User: The target is an RNase H type-1 domain-containing protein from Enterococcaceae.

Target sequence: MRNFMIKINTDASTHPKHKVSVGCFIIKKEDQTIVETFPLDATDNHVAEFQTMILALEYCLQNNWQKDLIFIYSDSSIVVKSFHKRYVKKDVFLPLLSKLLVLSQEFSDLTIEWIPQESNKMADHHAKQELKKELKRQKKSPK

Starting minibinder sequence: NPPGETREERIARLRAFKAEFLAQFEIAMDRIVKKYGADDPKAIEEIRKVRADIEYYTAILDRHLANA

Co-folded model of the target and the binder:
Amino acid sequence: MRNFMIKINTDASTHPKHKVSVGCFIIKKEDQTIVETFPLDATDNHVAEFQTMILALEYCLQNNWQKDLIFIYSDSSIVVKSFHKRYVKKDVFLPLLSKLLVLSQEFSDLTIEWIPQESNKMADHHAKQELKKELKRQKKSPK
Amino acid sequence: NPPGETREERIARLRAFKAEFLAQFEIAMDRIVKKYGADDPKAIEEIRKVRADIEYYTAILDRHLANA
């Protein structure tokens, strides 16, 4: 049986004053690199980081990658630590962690690891660039 | 899966997890109705999102329960 190795970097960017968030994940599979950016309805960056990880796992399921060897990297210690412990103290994060834990049941070999922010620069760059675009969109059609 | 978990222990764990998941979302829907009123467009949209999550995540858990 042949399994692919899939490496995914996730990051989110939140503008605290305008309360706008965007997420990004970068997927490296074989010789392919996929970059996805998207608006998020979160106003808290930790919530946005959870939401980005959830969307990354859902993207994998939509592509039928659940049986591959998947490594997901995040610079959010709360996301990674809570997933490993299967516990989070703050009630606001509990539904988000629960979603991650349910989704993880679909995967044969999923590893979620913490990395320092300096090792996550490309995902951070894309998230920040998309945040600038989203702020311009909301300036034209504020809600 | 926890190491050494029996099939019956796995079923019990998944059922308890599903029950807790559903209870959280029932509470969330009740709070939305109390905050806005059931007919408010904001309440309708927020409840629609919660119901979509219930449908999606419980289908995953039910499949794993059926295959345990």

Advisor: All structures and changes in binding described here are predictions, not measurements.

User: What happens with histidine in place of the binder's Tyr57?

Advisor: Predicted affinity decreases sharply, so the starting design remains the parent sequence. Tyr57, in the binder's second helix, hydrogen-bonds to the target's Glu58 and rests against its Lys99, Val102 and Leu103. The histidine candidate has no reliable modelled placement, so its contacts are unknown. The smaller, more polar ring may be unable to reach the glutamate or cover the nonpolar patch.

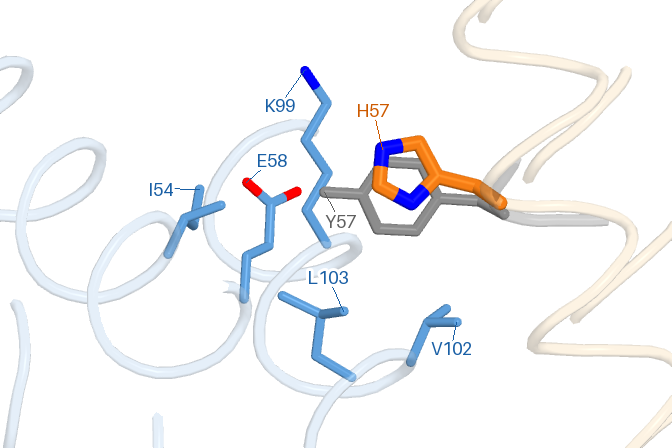
Histidine (orange) in place of Tyr57 (gray), overlaid on the parent's pose, with target residues Ile54, Glu58, Lys99, Val102 and Leu103 in blue. Each close-up shows one of several predicted models, with close polar atoms joined by dashes; some don't hold up in repeat predictions, and the text doesn't count them.

User: What about leucine in place of Phe17, in the binder's first helix?

Advisor: This gives a large increase in predicted affinity and becomes the parent sequence. Phenylalanine contacts the target's Leu101 and Val102, while leucine keeps both and adds Ser98. Elsewhere, binder Leu14 meets target Gln105, and binder Pro2 meets target Arg86. A branched hydrophobic side chain probably fits this stretch of target helix better than a rigid ring.

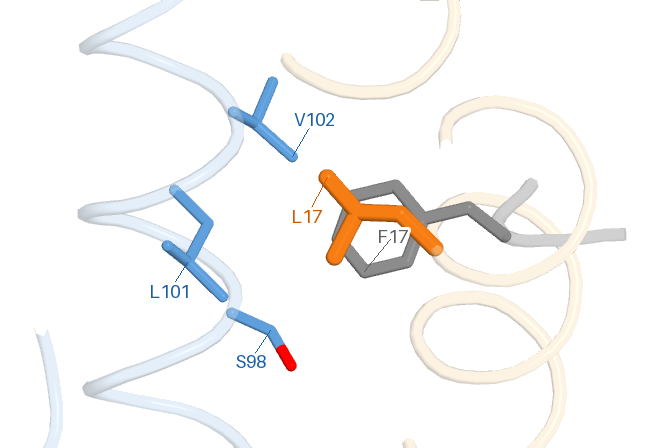
Leucine in place of Phe17, beside target residues Ser98, Leu101 and Val102.

User: How does tyrosine in place of the binder's Glu20 fare?

Advisor: Predicted affinity decreases, and the glutamate stays. Both side chains lie against the target's Leu94 from the first helix, so the ring finds no new partner. The contacts do not explain the loss.

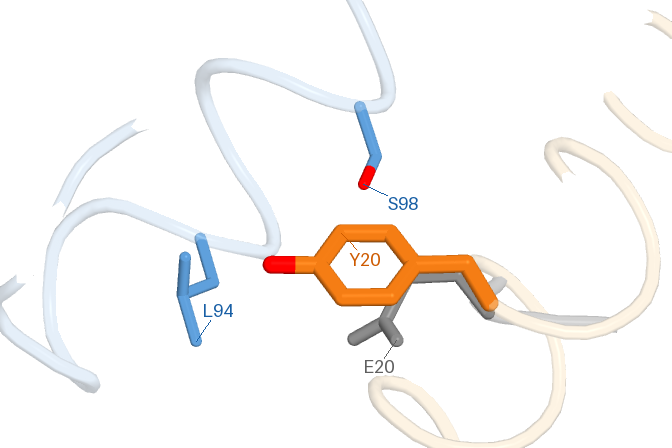
Tyrosine in place of Glu20, with target residues Leu94 and Ser98.

User: And glutamate in place of Pro2, in the loop at the binder's N-terminus?

Advisor: Predicted affinity is essentially unchanged, so the parent sequence keeps proline. Glutamate preserves the contact with the target's Arg86 and adds a salt bridge to it. Binder Phe25 also gains contact with target Pro95 and Lys99. However, binder Arg10 loses its hydrogen bond to target Gln105, and binder Leu17 and Glu20 part from target Ser98 and Leu94, respectively. The gains and losses may cancel.

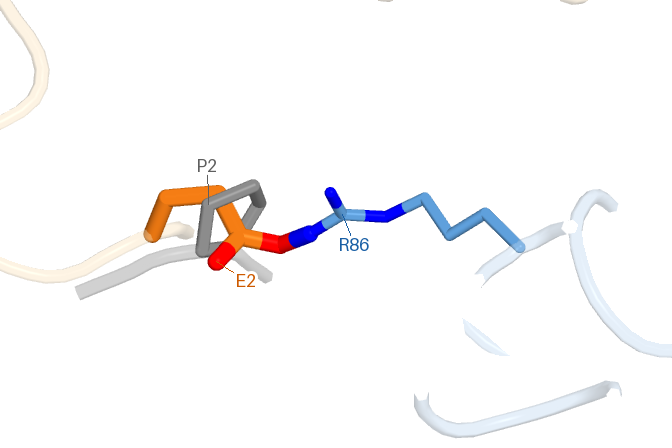
Glutamate in place of Pro2, next to the target's Arg86.

User: What does methionine in place of the binder's Arg13 do?

Advisor: It leaves predicted affinity about level and is not carried forward. Arg13, in the first helix, sits near the target's Arg86, another positive charge. Methionine removes that pairing but only grazes target Arg86 and Gln105. Perhaps the repulsion costs little to begin with, and methionine buries too little surface to matter.

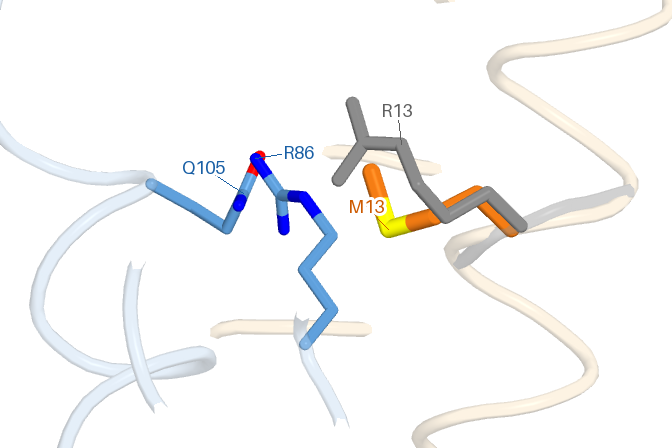
Methionine in place of Arg13, with target residues Arg86 and Gln105.

User: What follows from valine in place of the binder's Leu17?

Advisor: Predicted affinity decreases steeply, and leucine is retained. Where leucine touches the target's Ser98, Leu101 and Val102, the shorter valine just brushes Val102. The binder also loses target contacts at Pro2, Arg10 and Glu20, although its Phe25 gains some. Taken with phenylalanine, this suggests that being hydrophobic is not enough here, and that reach and shape both count. Valine's lower preference for helices may contribute too.

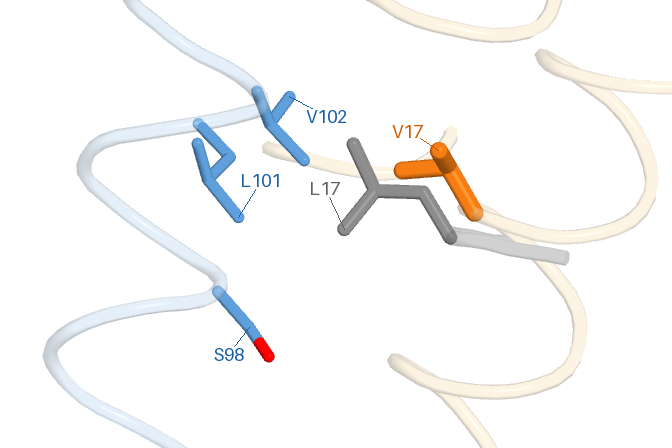
Valine in place of Leu17, with target residues Ser98, Leu101 and Val102.

User: How about aspartate in place of the binder's Phe21?

Advisor: There is a large decrease in predicted affinity, so the parent sequence stands. Phe21 extends from the first helix onto the target's Ser98 and Lys99. With aspartate, no dependable bound arrangement emerges. A likely reason is that a short, charged group gives up the ring's broad packing surface and is costly to withdraw from water.

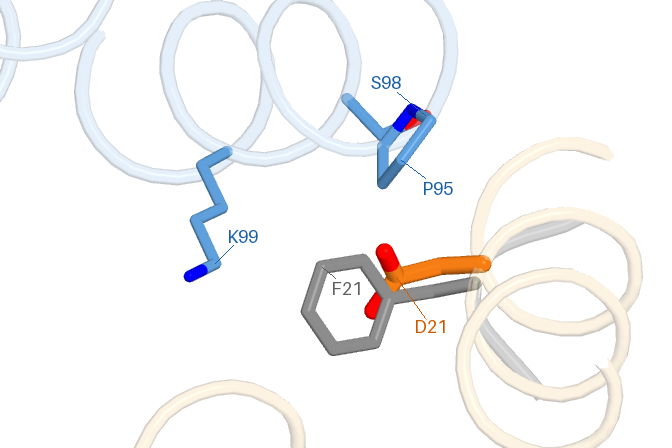
Aspartate in place of Phe21, superimposed on the parent's pose, with target residues Pro95, Ser98 and Lys99.

User: What is the effect of phenylalanine in place of the binder's Leu61?

Advisor: Predicted affinity decreases greatly, and the candidate is set aside. This leucine, in the second helix, sits against the target's Val102. The phenylalanine candidate cannot be positioned with confidence, so any explanation is tentative, but the ring may be too bulky for a spot where several binder side chains converge.

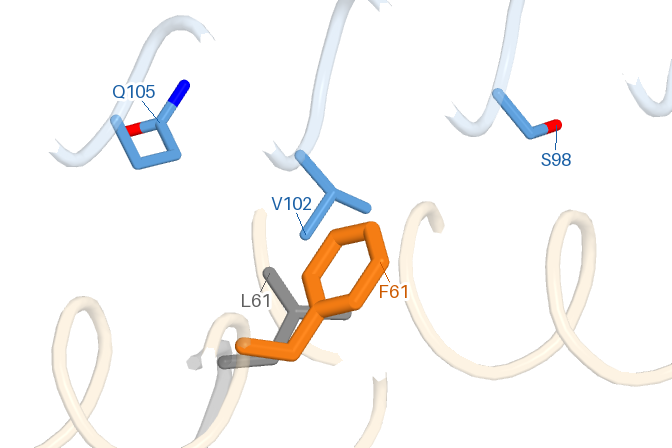
Phenylalanine in place of binder Leu61, overlaid on the parent's pose, with target residues Ser98, Val102 and Gln105.

User: And asparagine in place of the binder's Asp53?

Advisor: A large decrease in predicted affinity follows, so aspartate stays. From the second helix, Asp53 forms a salt bridge with the target's Lys99. Asparagine, similar in size but neutral, loses that bridge and only skims target Pro95. The binder also shifts, trading contacts at its Pro2 and Arg10 for new ones at its Arg13, Glu20 and Phe21. The charge pair appears to help hold the binder in position.

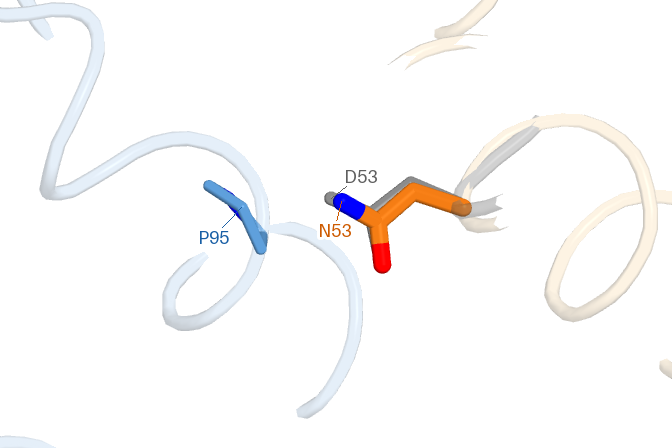
Asparagine in place of Asp53, with the parent binder overlaid on the new pose and the target's Pro95 shown.

User: What happens with alanine in place of the binder's Gln24?

Advisor: Predicted affinity increases, and this candidate becomes the parent sequence, with Leu17 still in place. Glutamine, in the first helix, contacts the target's Leu94 and Pro95, whereas alanine keeps only Leu94. Binder Phe25 picks up target Pro95, and binder Leu17 reaches target Gln105. The hydrogen bond to Gln105 passes from the binder's Arg10 to its Arg13, and both Arg13 and Pro2 move clear of target Arg86. A small, helix-favoring residue may let its neighbors settle more comfortably.

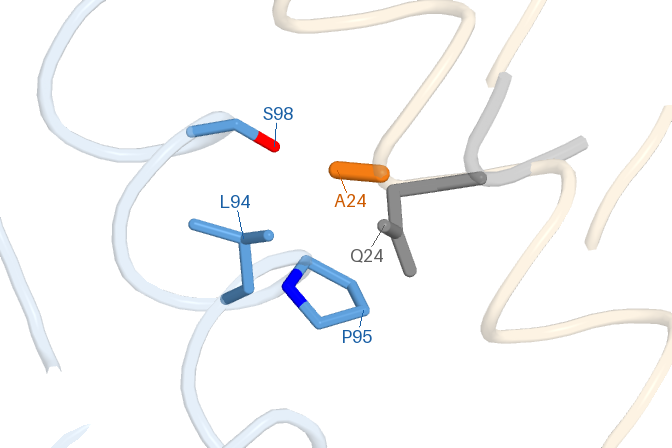
Alanine in place of Gln24, with target residues Leu94, Pro95 and Ser98.

User: How does methionine in place of the binder's Ile27 compare?

Advisor: Predicted affinity hardly moves, and isoleucine remains. Ile27, in the first helix, touches Asp91 on the target. The longer methionine touches both that residue and target Leu94, but the extra contact may be too modest to pay for restraining a flexible side chain.

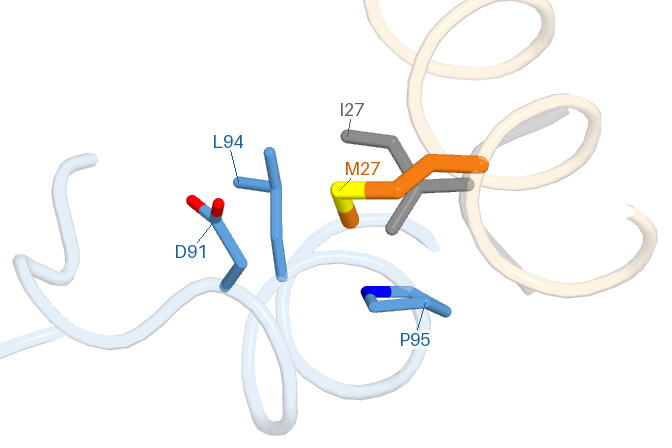
Methionine in place of Ile27, with target residues Asp91, Leu94 and Pro95.

User: What about glutamine in place of the binder's Phe25?

Advisor: The replacement increases predicted affinity and joins Leu17 and Ala24 in the parent sequence. Phenylalanine at this first-helix position leans on the target's Pro95 and Lys99. Glutamine exchanges those contacts for a hydrogen bond to target Ser98. An amide can pair with a serine hydroxyl, so it plausibly suits this partly polar surface better than a large nonpolar ring.

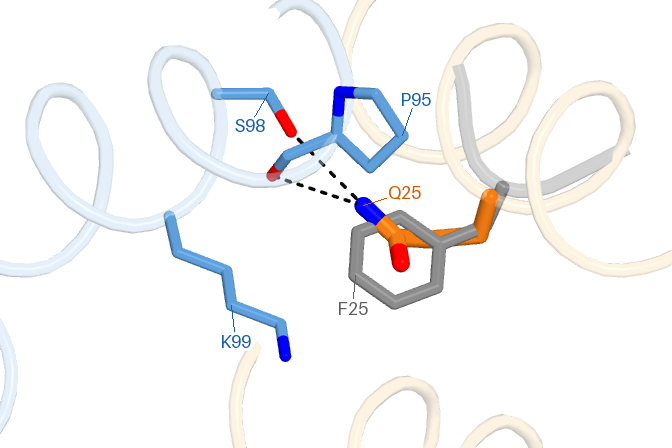
Glutamine in place of Phe25, with target residues Pro95, Ser98 and Lys99.

User: On this parent sequence, what does phenylalanine in place of the binder's Leu61 do?

Advisor: Predicted affinity again decreases sharply, and leucine is kept. This time the modelled ring contacts the target's Val102, as leucine does, but binder Leu17 loses its own contact with that valine. This supports the idea of crowding, in which a larger residue on one binder helix disturbs the fit of the other.

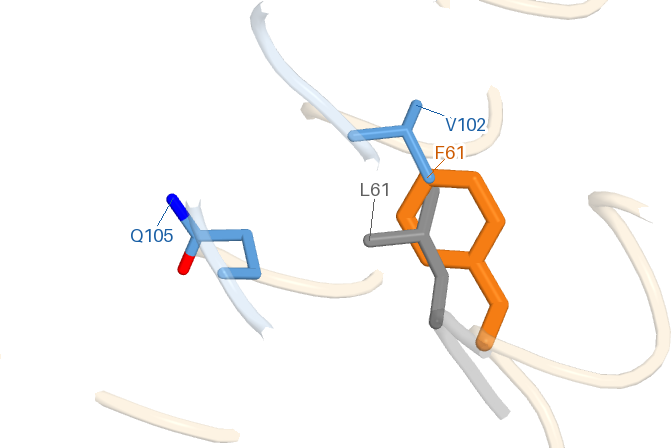
Phenylalanine in place of binder Leu61, beside target residues Val102 and Gln105.

User: And arginine in place of the binder's Phe21?

Advisor: Predicted affinity decreases by a wide margin, leaving the parent sequence as it is. In this parent, Phe21 lies against the target's Ser98 and Val102, while the arginine candidate has no trustworthy docked arrangement. Since a short negative side chain and a long positive one both fare badly, the position probably needs nonpolar packing and tolerates charge poorly.

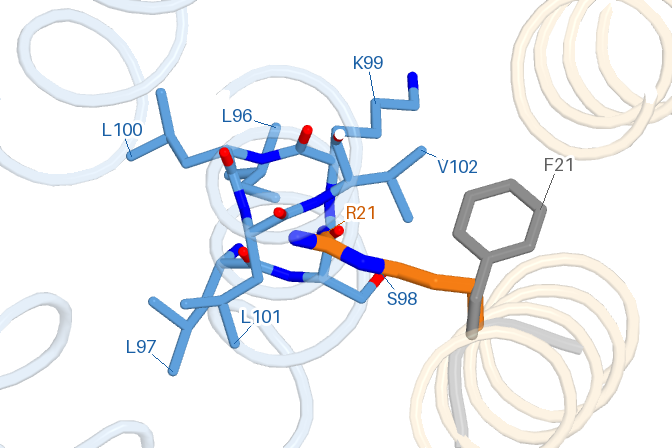
Arginine in place of Phe21, superimposed on the parent's pose, with the target stretch from Leu96 to Val102.

User: What comes of glutamate in place of the binder's Tyr57?

Advisor: The decrease in predicted affinity is large, so tyrosine stays. Glutamate still contacts the target's Lys99, Val102 and Leu103, but the hydrogen bond to target Glu58 gives way to a close approach of negative charges. Binder Phe21 gains contact with target Lys99, while binder Ile27 loses target Asp91. Repulsion probably contributes, though histidine's result suggests that losing tyrosine's long ring and hydroxyl is costly in itself.

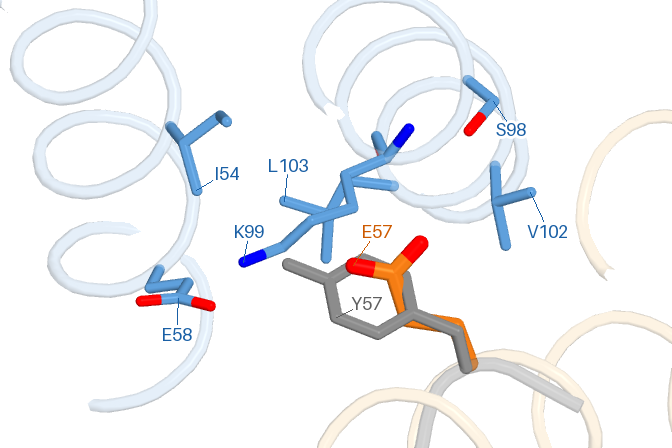
Glutamate in place of Tyr57, with target residues including Glu58, Lys99, Val102 and Leu103.

User: How about arginine in place of the binder's Ile27?

Advisor: Predicted affinity stays about the same, and the replacement is not adopted. Arginine turns a packing contact with the target's Asp91 into a salt bridge. Binder Arg31 also pairs with Asp91, binder Lys49 pairs with target Asp41, and binder Gln25 touches target Pro95. These bridges may add little because water competes for the charges. As with methionine, more contact here brings no clear predicted benefit.

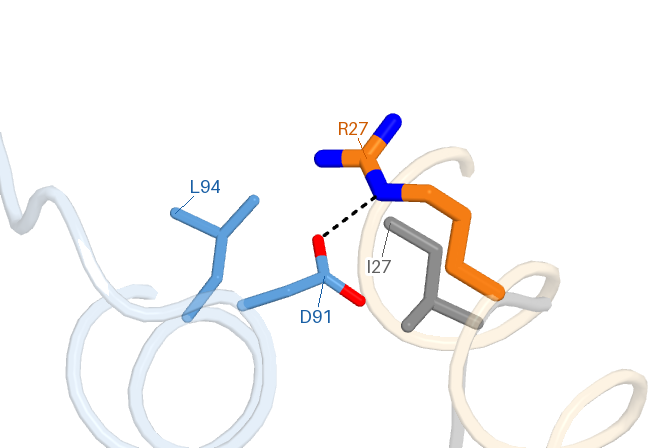
Arginine in place of Ile27, with target residues Asp91 and Leu94.

User: What does tryptophan in place of the binder's Tyr56 do?

Advisor: There is no appreciable change in predicted affinity, so the parent sequence keeps tyrosine. From the second helix, Tyr56 makes only glancing contact with the target's Glu58, Leu61 and Leu103. Tryptophan rests more fully on Leu103 alone, which may amount to an even exchange.

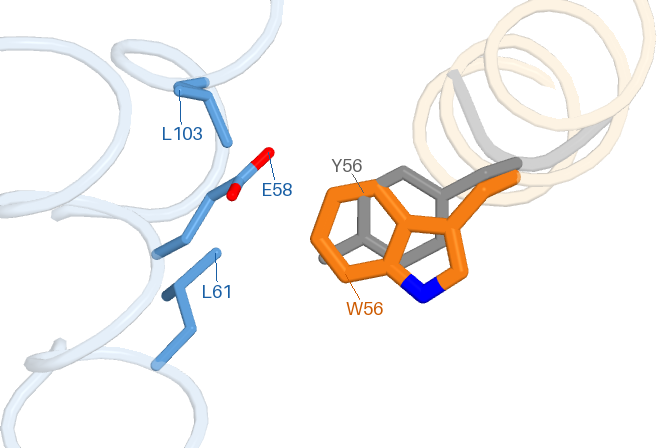
Tryptophan in place of Tyr56, with the target's Glu58, Leu61 and Leu103.

User: Which candidate ranks highest overall?

Advisor: It is the one with leucine in place of Phe17, alanine in place of Gln24 and glutamine in place of Phe25. Its predicted affinity is far higher than that of the starting design, and its interface is modelled with confidence.

Its sequence: NPPGETREERIARLRALKAEFLAAQEIAMDRIVKKYGADDPKAIEEIRKVRADIEYYTAILDRHLANA

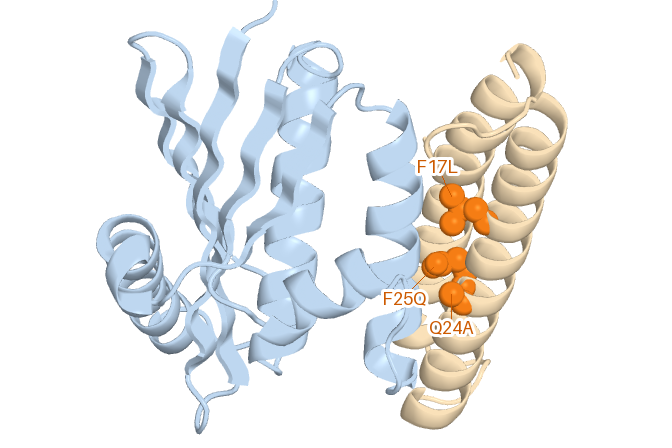
The whole complex, with the target in pale blue, the binder in pale orange and the replaced side chains Leu17, Ala24 and Gln25 as orange spheres.

User: What does this target want from a binder?

Advisor: The predictions favor closely fitted nonpolar side chains around the target's Val102, with leucine at binder positions 17 and 61 and phenylalanine at 21. Beside them, they favor specific polar partners: binder Tyr57 for target Glu58 and the adjoining nonpolar patch, binder Asp53 for target Lys99, and binder Gln25 for target Ser98. A small alanine suits position 24, facing target Leu94. The binder's Ile60, Arg63 and His64 cover the region around target Gln105 and Glu106, though no replacement tests their importance.

The predictions disfavor charge at binder position 21, extra bulk at 61, an aromatic ring or a shorter branch at 17, a neutral amide at 53, tyrosine at 20, and histidine or glutamate at 57. The replacements at 2, 13, 27 and 56 make little difference, even when they add salt bridges, so predicted affinity seems to depend mostly on shape and chemistry along the target helix from Leu94 to Leu103.